# Mutations in a nanobody designed against 4a-hydroxytetrahydrobiopterin dehydratase

Target, the *Tautonia* dehydratase: MAKLRDDEIQARLASIRGWEHLGDMLVRTWQFASARRALEFVVQARGVSDRIGHYPEVVLGFRTVRIELNSRADGGLTEKDFELAAELNALPDDR

Starting nanobody: EVQLVESGGGLVQAGDSLRLSCTASGRLSSNYFMAWFRQAPGKEREFVSVIDLSSGDTDYADSVRGRFSISADSAKNTVYLQMNSLKPEDTAVYYCAVFNPRSTLRGNLDAYFYHWGQGTQVTVSS

This is the structural model for those sequences.
């Protein structure tokens, strides 16, 4: 998958509300009212990742989920990172 | 690689108590979360309880709050689910899970969901 240029990244950030471009990654942290909701979110996020065939790094707190996206094999951010970010935004987020 | 083995399931009467155990084959990190999920026939697997091994903080599904209690014995690499006042609707296969707080969702060693045990059946008759 082709690495995106900086102008392409900036244009696509508008389509993924809540995500930040931080260094060579896309990053978002979800806050939940309960550990139950955080774990349910991780389970759902795994399903999305399996379906797309692209897998994030995950930092799980007791009530938080931080997701970090990068396509290191392609040398940076690619369309798959934005596709996965958009799909994760579509998950139920009953925070 | 951590393997999880659940035990303690069985057939009991409504109102009885049962204690499930989940023993890990490898050392559990103190920053792991350990959880119980369950699956009744024809239903999706649902959350039951979780414990943060570092803080001891716990959470429960509303349907079991006040009846179930999760605890851990780190010296034995074991997490317990004490189930009191059992009801027929608690009938399910109960699965233990380990959640690694720093991992990929795929991972070479699968951090979160492929450390599920095979499950232990709990059947509560009325």

The site on the target comprised a helical face (Leu39, Val42, Val43, Arg46), a strand from Glu57 to Leu60, and loop residues including Tyr55, Pro56 and Phe62. The starting nanobody paired its CDR3 backbone with the strand and set Phe33, Phe47, Val50, Phe99 and Phe113 against the surrounding, largely nonpolar surface. Residues are numbered sequentially along each chain, not by an antibody scheme, and belong to the binder unless assigned to the target.

All structures and binding outcomes here were predicted, not measured. Each design was made from the running best and compared with it.

## R102K and Y112I

The design with R102K and Y112I in CDR3 ranked far lower than the start. Arg102 had grazed target Val58 and Val59, and Lys102 packed against the latter. Ile112 lost the marginal contact of Tyr112 with target Val58, and Tyr114 left target Arg46. These modest changes did not explain so large a drop.

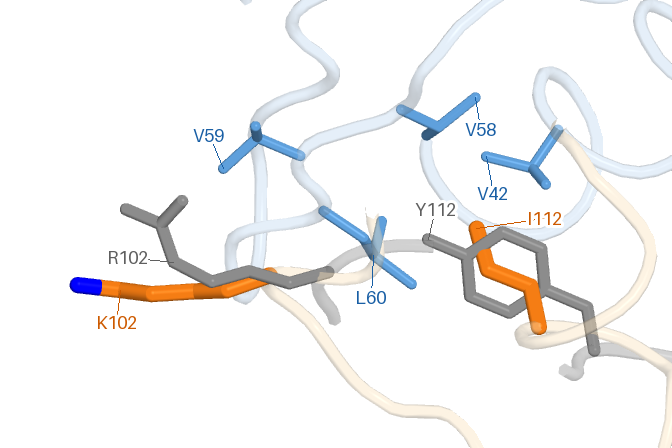
R102K and Y112I near target Val58 and Val59, with old side chains in gray, new ones in orange and target residues in blue. These views use one predicted model apiece and draw its polar contacts as dashes; the text counts only contacts that most of the models share.

## F33Y and Y112F

Combining F33Y in CDR1 with Y112F made binding far less likely, by the model. Phe33 had rested on target Leu60, Gly61 and Phe62, but the mutant could not be placed reliably. A hydroxyl may be hard to bury on that nonpolar patch, although the hydroxyl removed at 112 could also have mattered.

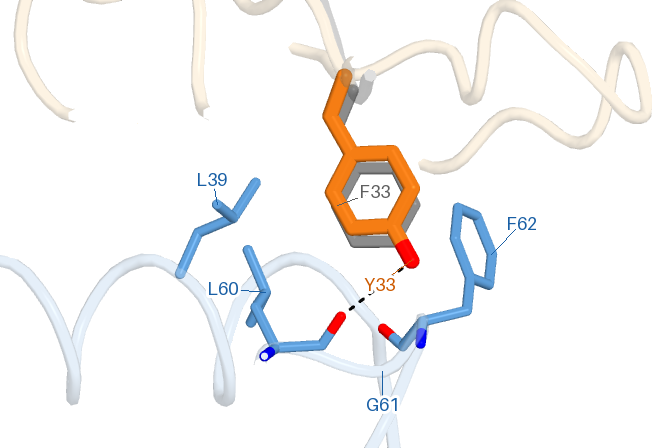
F33Y with target Leu39, Leu60, Gly61 and Phe62.

## L53M and P101V

L53M in CDR2 and P101V in CDR3 were together expected to enhance affinity, and this design became the running best. Neither residue at 53 made steady contact. Val101 kept the backbone hydrogen bond to target Leu60, and Phe33 gained packing on target Leu39. Valine suits an extended backbone and may have eased strand pairing, but its effect was not isolated.

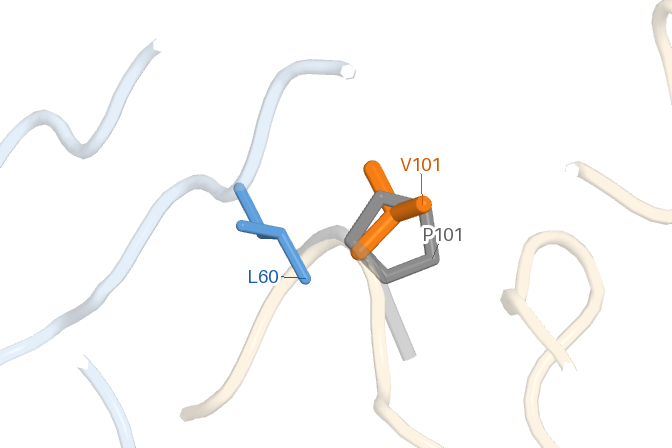
P101V beside target Leu60.

## D57W and V101F

With D57W in CDR2 and V101F, the design ranked far lower. Asp57 had lain against target Phe62 and Val101 had paired with target Leu60, whereas the mutant had no dependable predicted arrangement. One or both large rings may have been difficult to accommodate.

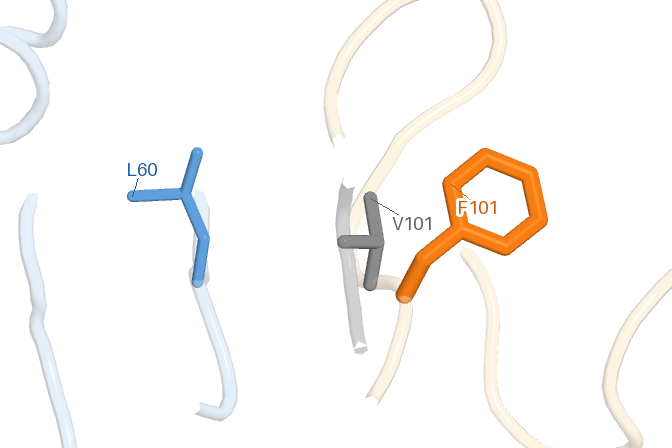
V101F beside target Leu60.

## V101M and Y112D

The pair V101M and Y112D was expected to reduce affinity. Met101 kept the backbone bond and added packing on target Leu60. Asp112 made no steady contact, whereas Tyr112 in the running best hydrogen-bonded to target Arg46 and Pro56 and packed on target Tyr55. Leu105 gained contacts, but Phe113 left target Ala45 and Arg46, and Phe33 left target Leu39, losses that may have outweighed the gains.

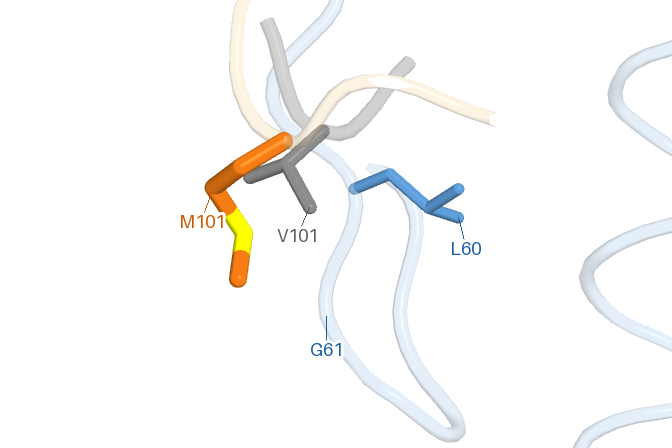
V101M with target Leu60 and Gly61.

## S103G and F113L

S103G and F113L, both in CDR3, ranked higher and were carried forward. Gly103 retained serine's backbone pairing with target Val58 and added a backbone hydrogen bond to target Glu57. Leu113 covered only target Val42 and Val58, less than Phe113 had, while Leu105 took over target Ala45 and Arg46 and formed a backbone bond with target Pro56. The smaller residues may have let the loop settle closer, despite some packing lost by Phe33 and Phe99.

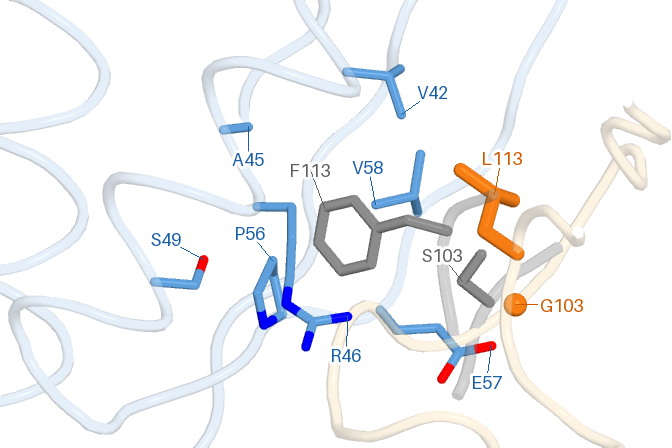
S103G and F113L with target Val42, Ala45, Arg46, Pro56, Glu57 and Val58.

## F99S and Y114G

After the CDR3 mutations F99S and Y114G, the model found binding much less likely. Phe99 had packed on target Leu39 and Leu60, and Tyr114 on target Val42; neither replacement held a steady contact. Val50 also left target Leu39, and Tyr112 left target Arg46. Removing both rings probably uncovered nonpolar surface that new contacts from Asp59 and Arg102 could not make up for.

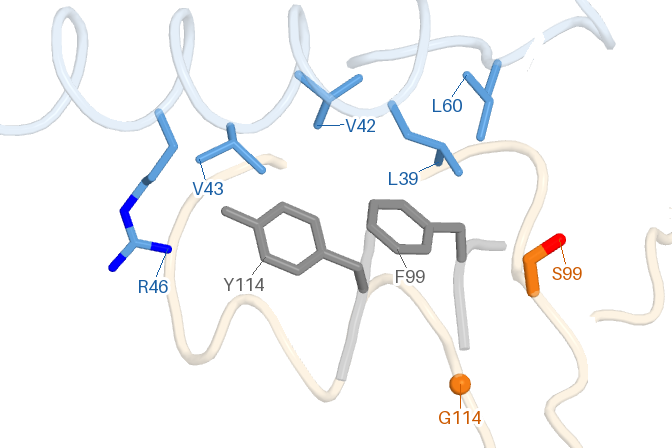
F99S and Y114G with target Leu39, Val42, Val43, Arg46 and Leu60.

## Y112D and L113M

Y112D with L113M left the ranking about unchanged, and the running best stood. Asp112 gave up tyrosine's hydrogen bond and packing with target Arg46. Met113 kept target Val58 and exchanged target Val42 for Leu60, while Phe99 picked up target Val42 and Val43. Methionine appeared able to fill leucine's hydrophobic role.

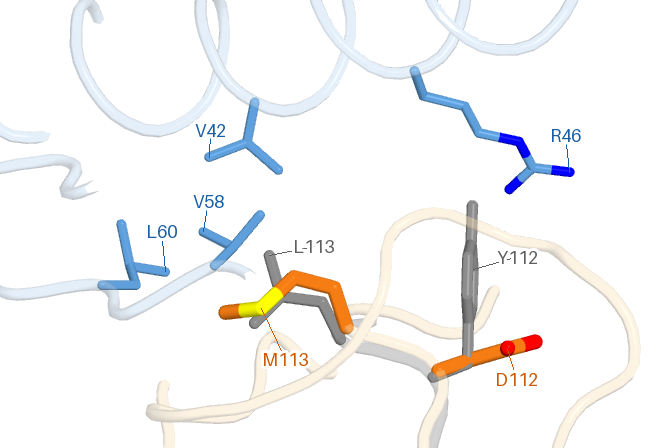
Y112D and L113M with target Val42, Arg46, Val58 and Leu60.

## G103A and Y112W

The design carrying G103A and Y112W ranked lower. Ala103 lost both of glycine's backbone bonds, to target Glu57 and Val58, and Trp112 only brushed target Val58 instead of engaging target Arg46. The salt bridge from Arg102 to target Glu68 disappeared, as did Leu105 packing on the helix. Weaker strand pairing was a plausible cause, but serine at 103 had paired with target Val58, so the added methyl alone was not a sufficient explanation.

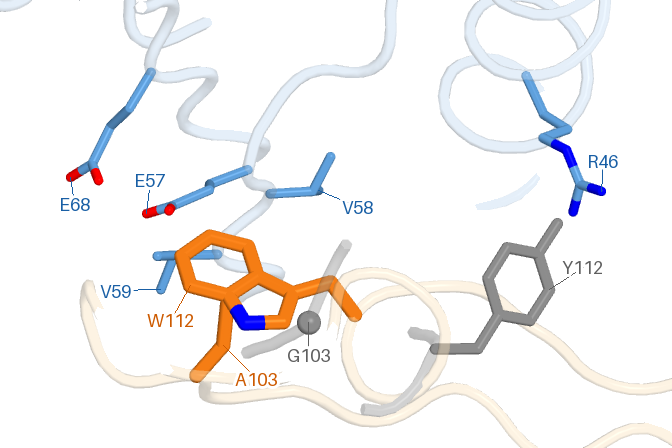
G103A and Y112W with target Arg46, Glu57, Val58 and Glu68.

## F33R and N100I

A reduction in affinity was expected from F33R with N100I in CDR3. Arg33 still packed on target Gly61 and Phe62, but replaced phenylalanine's packing on target Leu60 with a hydrogen bond to its backbone. Position 100 only skimmed that leucine before and after. The bond may not have repaid the cost of putting a charge on a nonpolar patch.

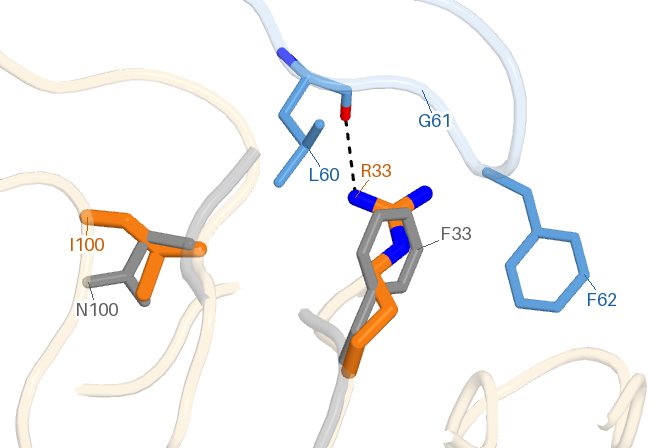
F33R and N100I with target Leu60, Gly61 and Phe62.

## T104K and Y114V

T104K and Y114V in CDR3 made the design less likely to bind, by the model. Lys104, like threonine, stayed at the fringe of target Tyr55, Pro56 and Glu57, forming no salt bridge. Val114 scarcely reached target Val42, where Tyr114 had packed, and Tyr112 lost target Arg46. As with Y114G, a shorter side chain may have left the helix poorly covered.

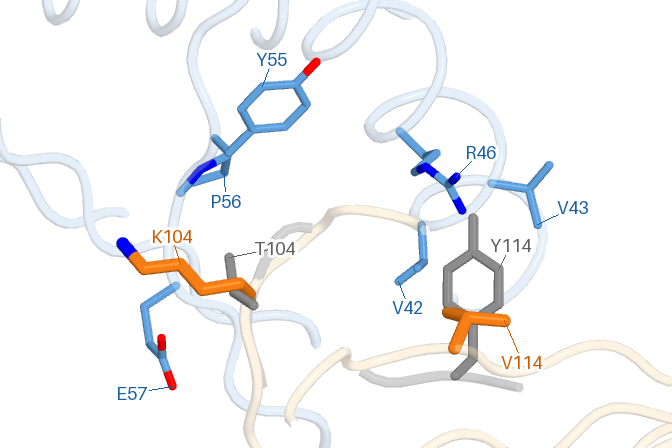
T104K and Y114V with target Val42, Arg46, Tyr55, Pro56 and Glu57.

## D57H and L113D

D57H together with L113D ranked far lower. His57 packed on target Phe62 as aspartate had. Asp113 lost leucine's contacts with target Val42 and Val58, and Tyr112 lost its hydrogen bond to target Arg46. The likelier cause was the carboxylate at 113, which is costly to bury between valines.

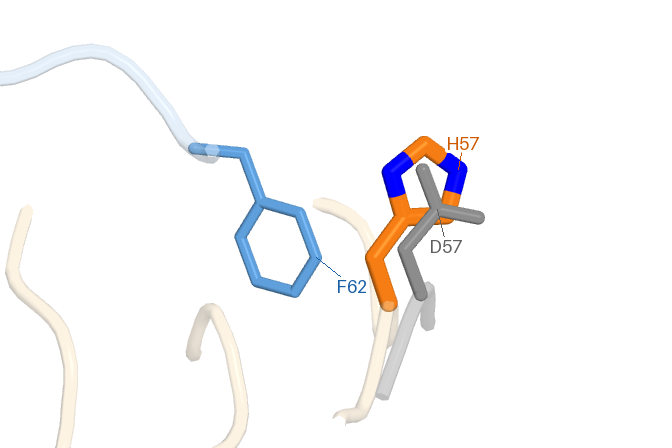
D57H beside target Phe62.

## D52Q and Y112D

Little change in affinity was expected from D52Q in CDR2 with Y112D, and neither was kept. Gln52 preserved aspartate's packing on target Phe62, although Val50 lost contact with that ring. Asp112 again gave up target Arg46, suggesting that the tyrosine's contacts were dispensable in this background.

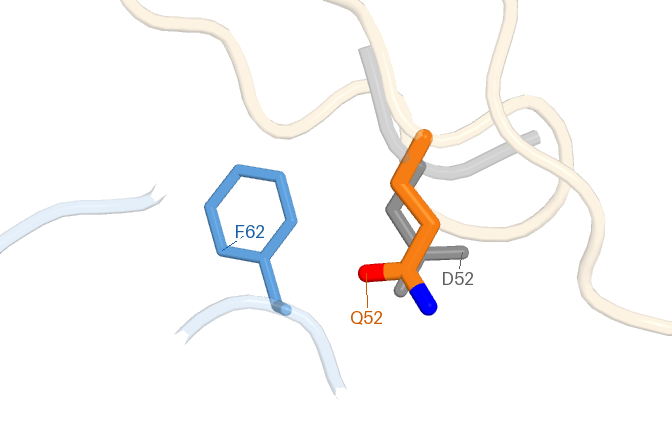
D52Q beside target Phe62.

## D57R and Y112S

The design with D57R and Y112S ranked higher and became the running best. Arg57 kept the contact with target Phe62, a ring against which arginine can stack favorably. Ser112 only grazed target Arg46, which now hydrogen-bonded to the Leu105 backbone instead of Tyr112. Framework Phe37 and Phe47 gained packing on target Val43 and Glu40, respectively. The benefit may have come from this broader fit and could not be assigned to either mutation.

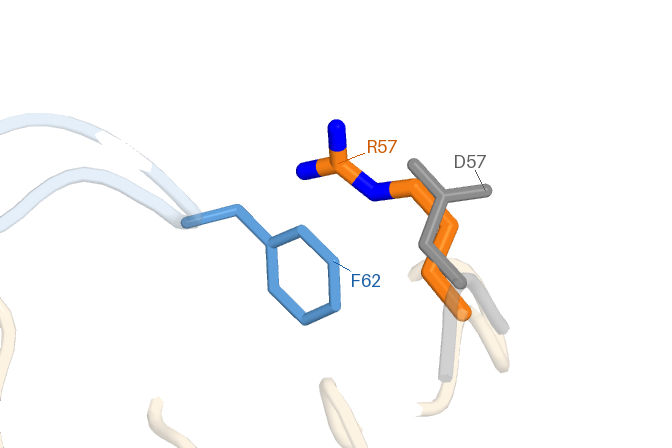
D57R beside target Phe62.

## R57L and V101G

R57L with V101G ranked about level with the running best and did not replace it. Leu57 also packed on target Phe62, and Gly101 maintained the backbone bond with target Leu60. Neither the positive charge at 57 nor the valine side chain at 101 therefore seemed essential.

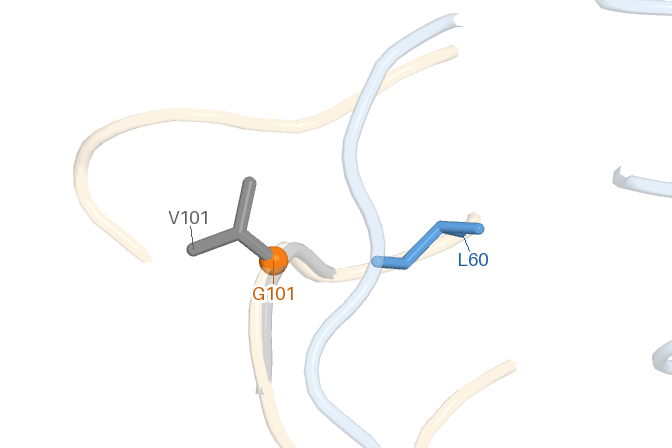
V101G beside target Leu60.

## S112D and L113K

S112D and L113K were expected to reduce affinity sharply. Asp112, like serine, had only marginal contact with target Arg46. Lys113 lost leucine's packing on target Val42 and Val58, while Tyr114 left target Val42 and Phe47 left target Leu39. Since aspartate at 112 had been tolerated in some earlier designs, the charge at 113 was the more probable cause.

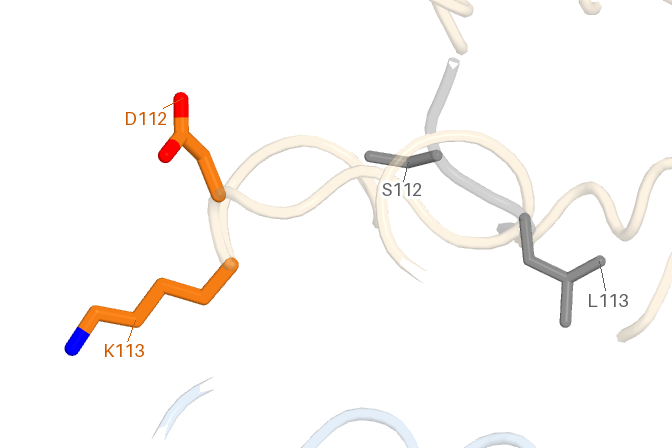
S112D and L113K, with the old binder overlaid on the new pose and no target residue close enough to be drawn.

## The resulting design

The best design overall carried L53M, D57R, P101V, S103G, Y112S and F113L. It ranked far higher than the start, and its interface was predicted with confidence.

Final nanobody: EVQLVESGGGLVQAGDSLRLSCTASGRLSSNYFMAWFRQAPGKEREFVSVIDMSSGRTDYADSVRGRFSISADSAKNTVYLQMNSLKPEDTAVYYCAVFNVRGTLRGNLDASLYHWGQGTQVTVSS

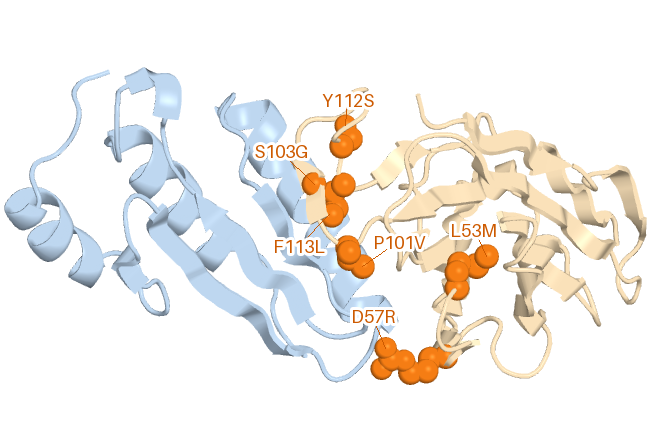
The whole complex, with the target in pale blue, the binder in pale orange and side chains that differ from the start as orange spheres.

## What the predictions favor at this site

Because mutations came in pairs, preferences at single positions remain inferences. The predictions favor a CDR3 whose backbone pairs with the target strand: 101 with Leu60, 103 with Val58, and 105 with the adjoining Pro56. Valine or glycine served at 101, and glycine at 103. Arg102 added a salt bridge to target Glu68.

Around this pairing, the model favors hydrophobic cover: Phe33 on target Leu60 to Phe62, Phe99 on target Leu39 and Leu60, and leucine or methionine at 113 against target Val58 and its nonpolar neighbors. Leu105 and Tyr114 both packed on and hydrogen-bonded to target Arg46. Framework Phe37, Phe47 and Trp116 extended the cover along the helix, and Asp59 bonded to the backbone of target Ala35 and Arg36.

There was more latitude at 52 and 57, beside target Phe62, and at 112, where serine sufficed. The predictions argue most clearly against either charge at 113. They also disfavored designs that shortened 99 or 114, put tyrosine or arginine at 33, or placed large rings at 57 and 101 together.